# Side-chain changes in a nanobody against a DUF3617 protein

The target is a DUF3617 domain-containing protein from Brevundimonas.

Target sequence: MRTIMIGLAMAVLATQAAAQNQTAGFFAFRGEGERGWEATCTLQRVGGRTLQREMTGPRDAQQVIAARSIIGGRCEFRASTTGPLTLEFDDTRFQCPFTSPPGTCGTVIAAGQSGAFDVRIRN

Starting nanobody (VHH) binder, numbered sequentially along the chain: QLQLVESGGGLVQAGGSMRLSCAASGSILIYAVGWHRQAPGKQRELVAAISLEETWYDDSVKGRFTISRDNTKNTVYLQMNSLKVEDTAVYYCARGRRIDRNDFAYWGQGTQVTVSS

The predicted pose of the binder on its target:
């Protein structure tokens, strides 16, 4: 019998209530770029549910992934082959995944480049 | 570099209405934008603010002022109704990250609002 699997499931379930009280936040992540860019986030909500969201757009289109009660996740993104991708992130409750000037959190990804980051709550 | 430009100020009689506009040269979508005011001899104070998550109003203007935004124009508005002489001030638009952090870092030049009795 696989007793180890029961132990793993119990450990995962035991953290939901504590995480809800201490670490959830409002998630906001925006992109802007030439047609053909995209980003996908898999976000973990308080209560253990997973949320998958995508954004894409043509040049000058403003697209955002936003959600309440987020405790973590992962985002992946790709610039269009024809132009750069500007990314901005609300880092008030989450660690900024980019190197940015004070008061901002964002980056510009060159044409054809990709990247990813983990969504991590600030301590 | 982000620029914020206020417009719509002027002279108005008490009890009147006025709408201020704040046009941004870049996106404001995931940021907080606040209207602040400074009367002569007083410190600048936050009057109303808007973000993706919420709106906030100072108690002195709640029910009389309404903040709104148009993200396609990168513009924030302040509708001011039932104006009082004590609303006389220079009104500034500013962008920060969150309303509750009071971390407004980019400022416009201001627009004068004068309410006469």

All structures and outcomes described here are computed predictions rather than measurements.

## 1. Serine 27 to glutamate

The starting nanobody is the first working design, the one on which each mutant is built and against which it is judged. Its Ser27, in CDR1, lies against target Arg30. Once serine 27 is changed to glutamate, the predicted interaction weakens greatly, and the change is dropped.

The mutant has no reliable modelled position on the target. Glutamate might seem a good partner for Arg30, but its length, or repulsion from nearby target Glu88, may outweigh that attraction.

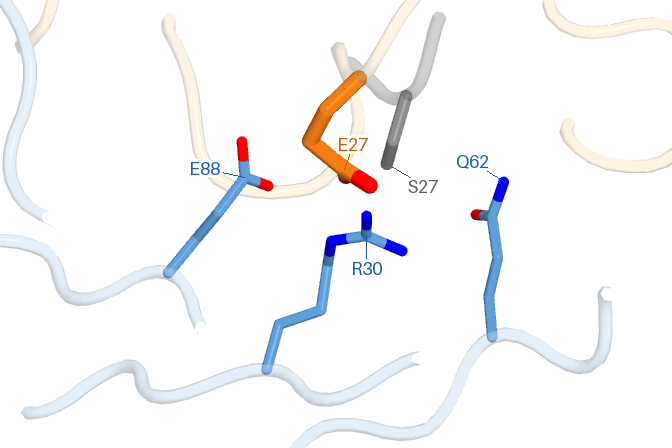
Serine 27 to glutamate, overlaid on the earlier pose, with the old side chain gray, the new one orange, and target Arg30, Gln62 and Glu88 blue. These views use one predicted model apiece and draw its polar contacts as dashes; the text follows the consensus of the predictions, so the two can differ.

## 2. Isoleucine 30 to glutamine

The binder is changed from isoleucine 30 to glutamine, at a CDR1 position that rests against target Ala28, Glu88 and Phe89. What follows for predicted binding is severe impairment, so Ile30 stays.

No dependable complex emerges. A polar amide is probably a poor substitute for a branched hydrocarbon pressed against the target's strands.

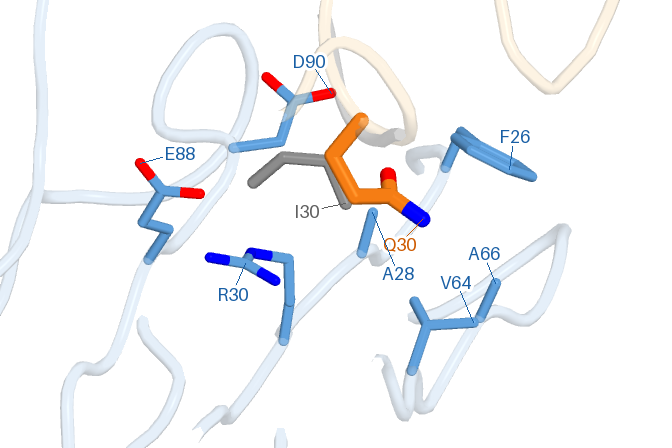
Isoleucine 30 to glutamine, overlaid on the earlier pose near target Ala28, Val64 and Glu88.

## 3. Isoleucine 30 to arginine and leucine 52 to tyrosine

Binder Ile30 meets target Ala28, Glu88 and Phe89, while Leu52 in CDR2 leans on target Phe26. Changing isoleucine 30 to arginine and leucine 52 to tyrosine sharply weakens predicted binding. Neither change is kept.

The mutant's placement is uncertain. Both new side chains are larger and more polar and may crowd their sites, but their effects cannot be separated.

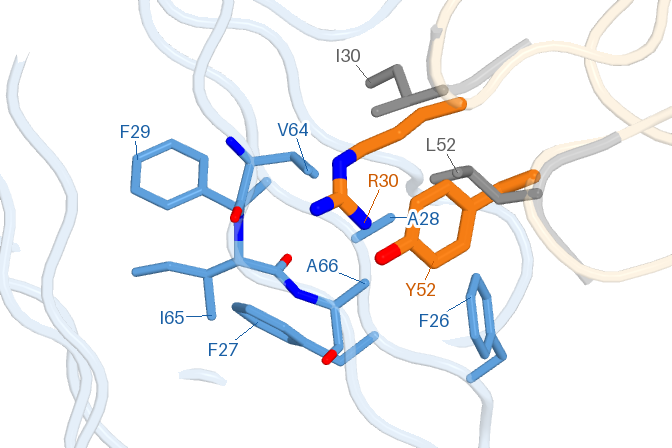
Isoleucine 30 to arginine and leucine 52 to tyrosine, overlaid on the earlier pose near target Phe26, Ala28 and Val64.

## 4. Tryptophan 56 to valine and arginine 98 to glycine

This mutant changes tryptophan 56 to valine in CDR2 and arginine 98 to glycine in CDR3. Trp56 has no consistent partner on the target, and Arg98 lies against target Thr92. Predicted affinity improves, and both changes enter the working design.

Val56 also stays off the target, and Gly98 only grazes Thr92. Elsewhere, binder Leu29 now reaches target Gln62, binder Ile30 reaches target Asp90, and framework Asn71 forms a backbone hydrogen bond with Gln62. Removing bulk may let the binder settle closer, though neither change can be credited alone.

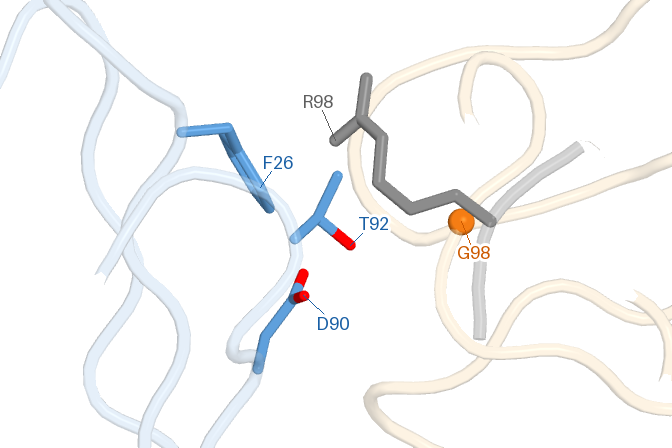
Arginine 98 to glycine, with target Phe26, Asp90 and Thr92.

## 5. Arginine 101 to glycine

Arg101 in CDR3 hydrogen-bonds to the backbone of target Asp91 and touches target Thr92, but sits near the like charge of target Arg122. With arginine 101 changed to glycine, the binder is expected to bind about as well as before. The working design stands.

Gly101 gives up these contacts, and binder Arg97 loses a backbone hydrogen bond to Thr92. Relief of charge repulsion may offset the losses.

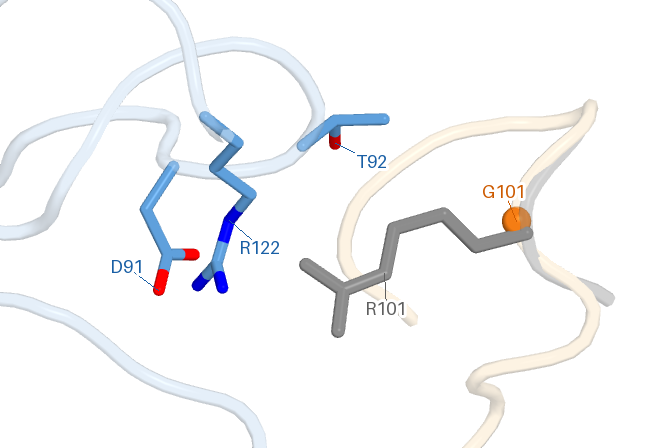
Arginine 101 to glycine, with target Asp91, Thr92 and Arg122.

## 6. Serine 27 to glutamine

In the working design, Ser27 touches target Arg30 and hydrogen-bonds to target Gln62. After the change of serine 27 to glutamine, the binder is predicted to hold the target more loosely, so serine remains.

Gln27 preserves both contacts. However, binder Ile30 trades target Ala28 and Asp90 for Arg30, and binder Glu53 loses its salt bridge to target Arg68. The longer side chain seems to keep its own partners at its neighbours' expense.

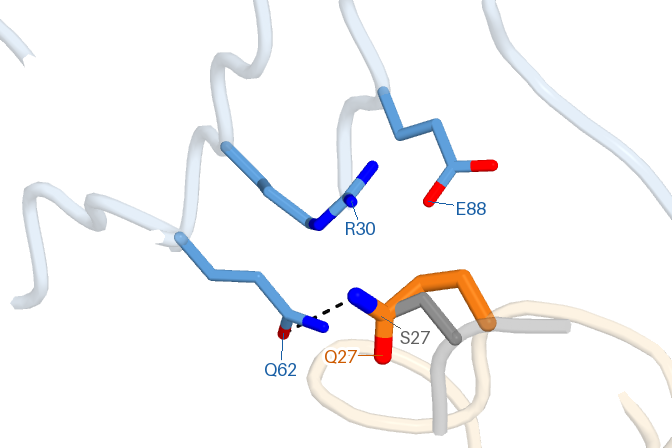
Serine 27 to glutamine, with target Arg30, Gln62 and Glu88.

## 7. Serine 27 to tryptophan

The change of serine 27 to tryptophan replaces the same small partner of target Arg30 and Gln62. Once it is introduced, the modelled interaction weakens greatly, and the mutant is set aside.

No trustworthy binding arrangement is found. The indole ring is probably too large for this polar site.

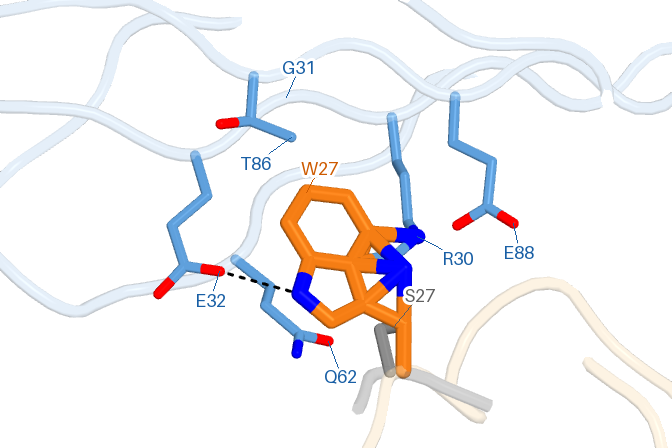
Serine 27 to tryptophan, with target Arg30, Glu32, Gln62 and Glu88.

## 8. Isoleucine 30 to leucine and arginine 97 to tyrosine

Two changes come together, isoleucine 30 to leucine and arginine 97 to tyrosine. Ile30 contacts target Ala28, Glu88, Phe89 and Asp90. Arg97, in CDR3, makes a salt bridge with target Asp91 and a backbone hydrogen bond with target Thr92. The predicted result is a large impairment of binding, and both changes are discarded.

The complex is too uncertain to interpret. Leucine's different branching may fit poorly, or tyrosine may disturb CDR3, and the pair does not distinguish these possibilities.

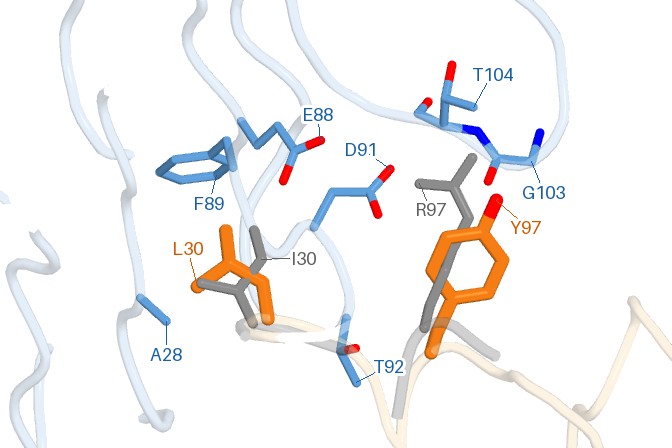
Isoleucine 30 to leucine and arginine 97 to tyrosine, with target Ala28, Glu88, Phe89, Asp91 and Thr92.

## 9. Aspartate 100 to lysine

Asp100 in CDR3 forms a salt bridge with target Arg93. Changing aspartate 100 to lysine leaves predicted binding essentially unchanged, and the change is not adopted.

Lys100 finds no lasting partner, and binder Arg97 loses its backbone hydrogen bond to target Thr92. The salt bridge apparently adds little, as is common where water competes for both charges.

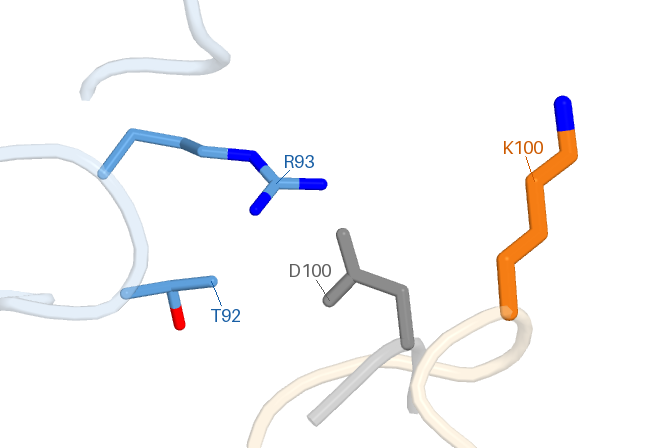
Aspartate 100 to lysine, with target Thr92 and Arg93.

## 10. Glycine 98 to tyrosine

Binder Gly98 only brushes target Thr92. Computed affinity after the change of glycine 98 to tyrosine is reduced, so glycine is retained.

Tyr98 lies against target Thr92 and Arg93 and hydrogen-bonds to the latter, while binder Glu53 gains contact with target Arg68. Binder Arg97 loses its backbone hydrogen bond to Thr92. Accommodating the ring may cost the loop more than the added contacts repay.

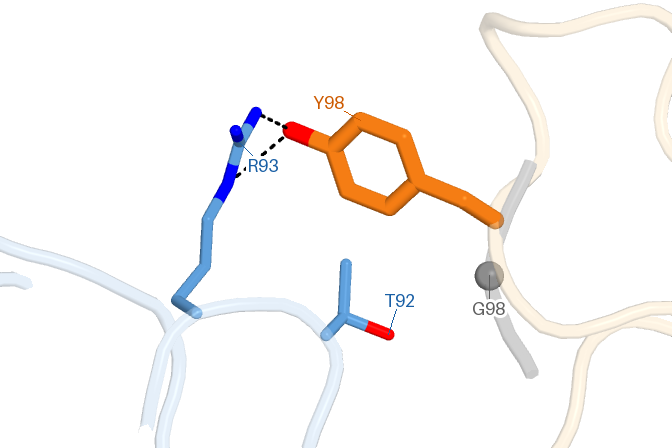
Glycine 98 to tyrosine, with target Thr92 and Arg93.

## 11. Aspartate 100 to glycine

Changing aspartate 100 to glycine removes the binder side chain that pairs with target Arg93. With glycine in place, the binder is expected to bind much the same, and the working design keeps Asp100.

Gly100 does not engage the target, which again suggests that this salt bridge is dispensable.

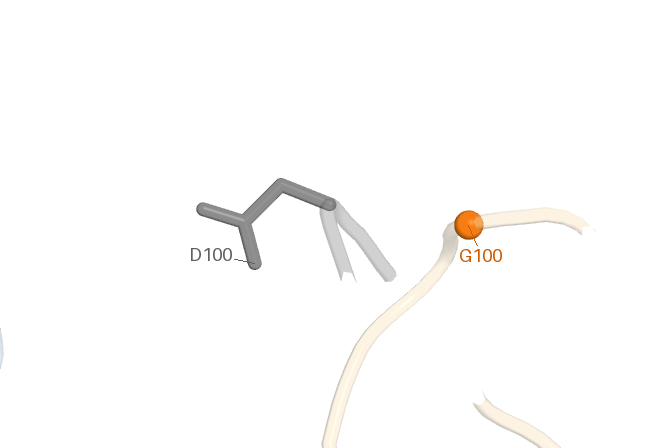
Aspartate 100 to glycine, with the old binder overlaid on the new pose and no target residue close enough to draw.

## 12. Arginine 101 to proline

Binder Arg101 contacts target Asp91 and Thr92, close to target Arg122. After the change of arginine 101 to proline, the modelled binder holds on about as tightly as the working design, which stays as it is.

Pro101 makes no persistent contact. Since rigid proline and flexible glycine are both tolerated, the arginine probably brings little net benefit.

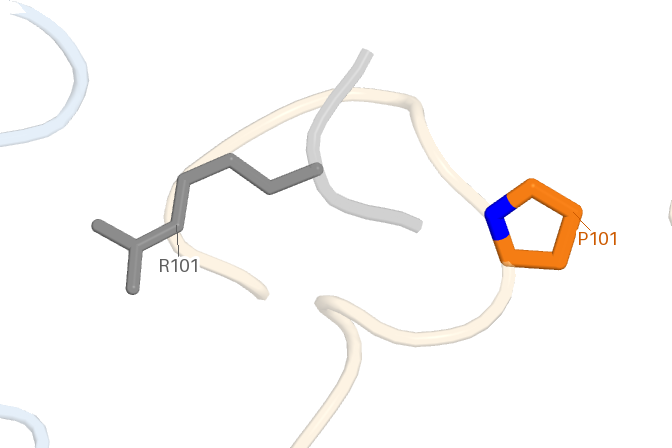
Arginine 101 to proline, with the old binder overlaid on the new pose and no target residue within drawing range.

## 13. Serine 27 to lysine and leucine 52 to aspartate

Binder Ser27 meets target Arg30 and Gln62, and binder Leu52 rests on target Phe26. Once serine 27 is changed to lysine and leucine 52 to aspartate, the predicted interaction weakens drastically. Neither is carried forward.

The binder cannot be placed with confidence. Lysine would bring a long, positive side chain beside Arg30, and aspartate would put a charge against a nonpolar ring. Either could be responsible.

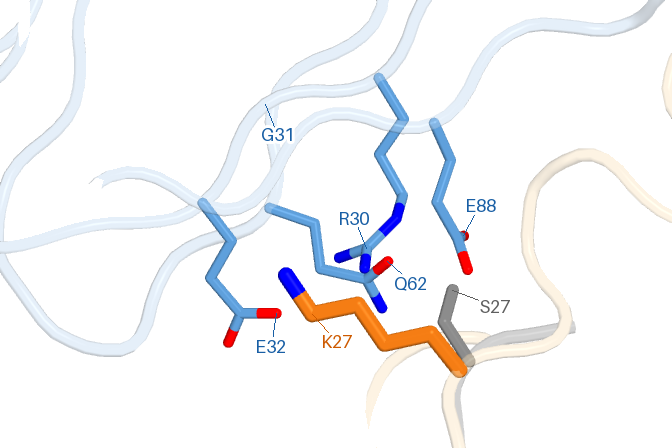
Serine 27 to lysine, overlaid on the earlier pose near target Arg30, Glu32, Gln62 and Glu88.

## 14. Isoleucine 99 to serine

The binder is changed from isoleucine 99 to serine, at a CDR3 position with no regular contact on the target. What follows is a large enhancement of predicted binding, and this mutant becomes the working design.

Ser99 sits against target Phe26 and makes both backbone and side-chain hydrogen bonds to target Asp90. Binder Tyr106 gains a hydrogen bond to the backbone of target Gly103, while binder Arg97 releases target Asp91 and Thr92. The small hydroxyl side chain likely lets CDR3 take a seat that isoleucine cannot.

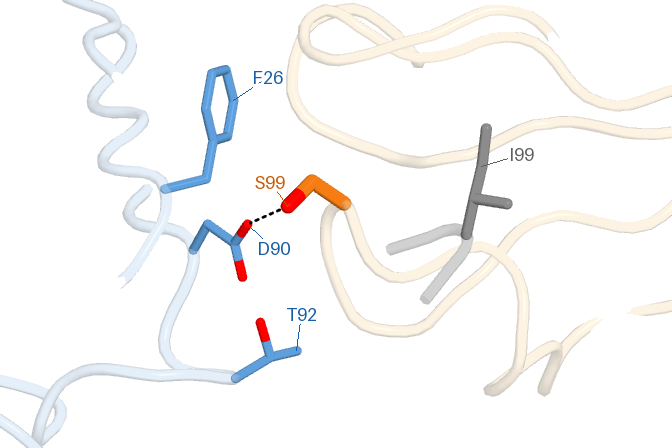
Isoleucine 99 to serine, with the old binder overlaid on the new pose near target Phe26, Asp90 and Thr92.

## 15. Arginine 97 to serine

Binder Arg97 now lacks a stable partner on the target. Changing arginine 97 to serine leaves computed binding about the same, and arginine stays.

Ser97 touches target Gly103, to no evident advantage. In this arrangement of CDR3, the positive charge appears unnecessary.

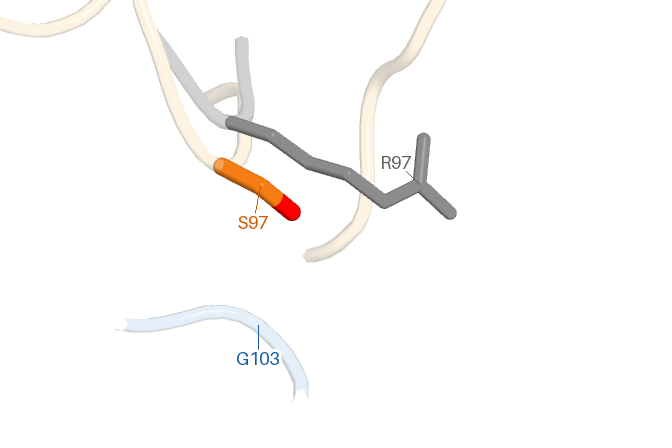
Arginine 97 to serine, with target Gly103.

## 16. Leucine 29 to glutamate and serine 99 to isoleucine

This mutant changes leucine 29 to glutamate in CDR1 and returns serine 99 to isoleucine. Leu29 lies across target Arg30, Gln62 and Val64, and Ser99 engages target Phe26 and Asp90. Predicted affinity is greatly reduced, and both changes are rejected.

Glu29 forms a salt bridge with Arg30, but Ile99 disengages and the binder shifts. Binder Ser27 leaves Arg30 and Gln62 for target Glu88, which loses its hydrogen bond to binder Tyr31. Given mutant 14, losing Ser99 could explain much of the decline, so the effect of Glu29 itself is unresolved.

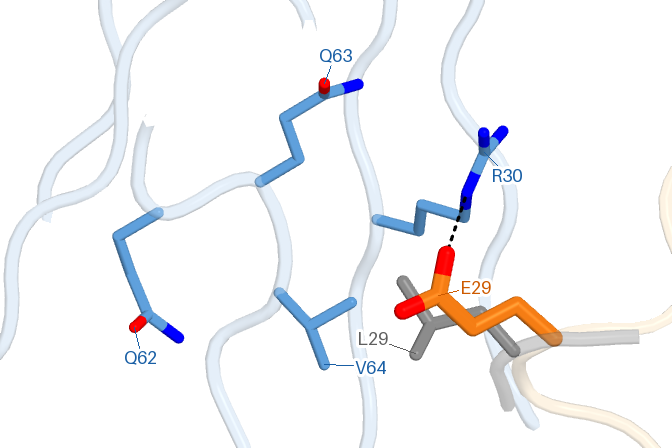
Leucine 29 to glutamate, with target Arg30, Gln62, Gln63 and Val64.

## 17. Serine 27 to asparagine

Binder Ser27 still touches target Arg30 and hydrogen-bonds to target Gln62. With serine 27 changed to asparagine, the binder is expected to bind about equally well. The working design keeps serine.

Asn27 hydrogen-bonds to both residues, and target Arg93 gains a salt bridge with binder Glu53 and a hydrogen bond with binder Ser99. A short, neutral, polar side chain seems to suit the site, although the extra bonds bring no clear gain.

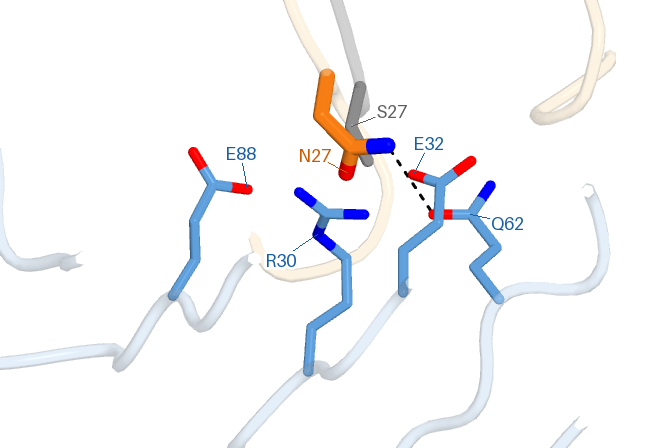
Serine 27 to asparagine, with target Arg30, Glu32, Gln62 and Glu88.

## 18. Glycine 98 to serine

Binder Gly98 now makes glancing contact with target Asp90 and Thr92. After the change of glycine 98 to serine, the predicted hold is about as tight as that of the working design, which is left unaltered.

Ser98 rests against target Thr104. Together with the tyrosine mutant, this suggests that the position accepts small residues more readily than bulky ones.

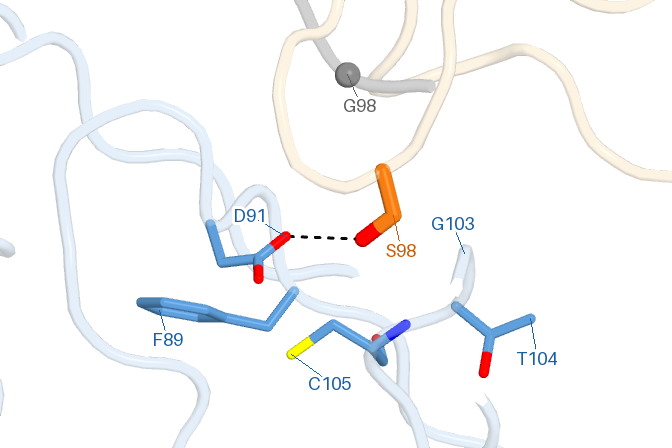
Glycine 98 to serine, with the old binder overlaid on the new pose near target Asp91, Gly103 and Thr104.

## 19. Arginine 101 to valine

With Ser99 present, binder Arg101 no longer contacts the target consistently. Once arginine 101 is changed to valine, the predicted interaction strengthens, and the change is kept.

Val101 also stays clear of the target, so the contacts do not explain the gain. Valine may favor the loop's present shape. Glycine and proline were tried before Ser99 was introduced and are not directly comparable.

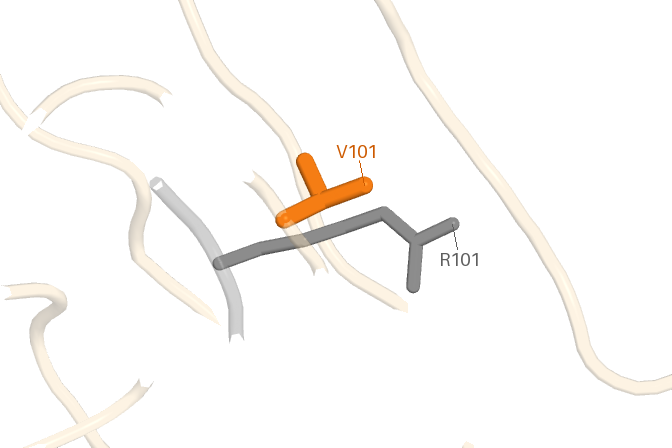
Arginine 101 to valine, with no target residue near enough to show.

## The final design and what the target wants

Mutant 19 is the best design overall, with predicted binding far better than that of the start. It carries tryptophan 56 to valine, arginine 98 to glycine, isoleucine 99 to serine and arginine 101 to valine, and its interface is modelled with confidence.

Final sequence: QLQLVESGGGLVQAGGSMRLSCAASGSILIYAVGWHRQAPGKQRELVAAISLEETVYDDSVKGRFTISRDNTKNTVYLQMNSLKVEDTAVYYCARGRGSDVNDFAYWGQGTQVTVSS

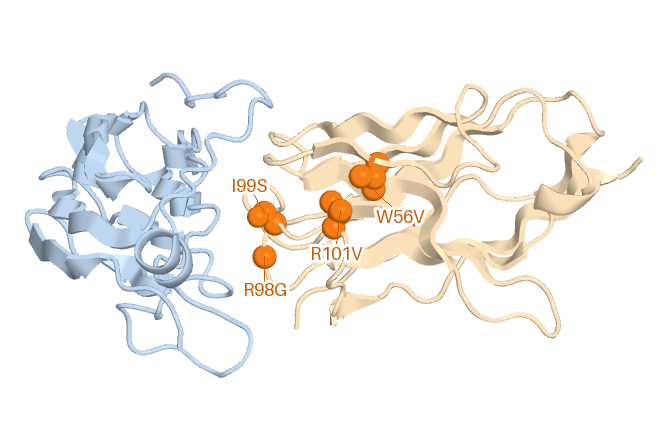
The final complex, with the target pale blue, the binder pale orange and the side chains that differ from the start as orange spheres.

The predictions favor a CDR1 fitted closely to the target's strands. Binder position 27 suits a small, neutral hydrogen-bonding residue, serine or asparagine, beside target Arg30 and Gln62. Binder Leu29 covers target Arg30, Gln62 and Val64, and binder Tyr31 hydrogen-bonds to target Glu88. Between them, nonpolar Ile30 meets target Ala28, Arg30, Glu88, Phe89 and Asp90. Every mutant replacing it fares much worse, though only glutamine is tried alone.

In CDR2, Leu52 offers a nonpolar surface to target Phe26, and Glu53 makes a backbone hydrogen bond to target Arg68 and a salt bridge to target Arg93. Neither is changed in isolation, so their roles are inferred mainly from the structure, as are the hydrogen bonds from binder Asn71 to target Gln62 and from binder Tyr106 to target Gly103.

In CDR3, the predictions favor serine at 99, bonded to target Asp90 beside Phe26, along with a small residue at 98 and valine at 101. The charges at 97 and 100 appear optional in the designs where they are tested singly. The predictions disfavor long or bulky side chains at 27, polar ones at 30, a large ring at 98 and isoleucine at 99, and they do not reward an added contact unless the rest of the interface accommodates it.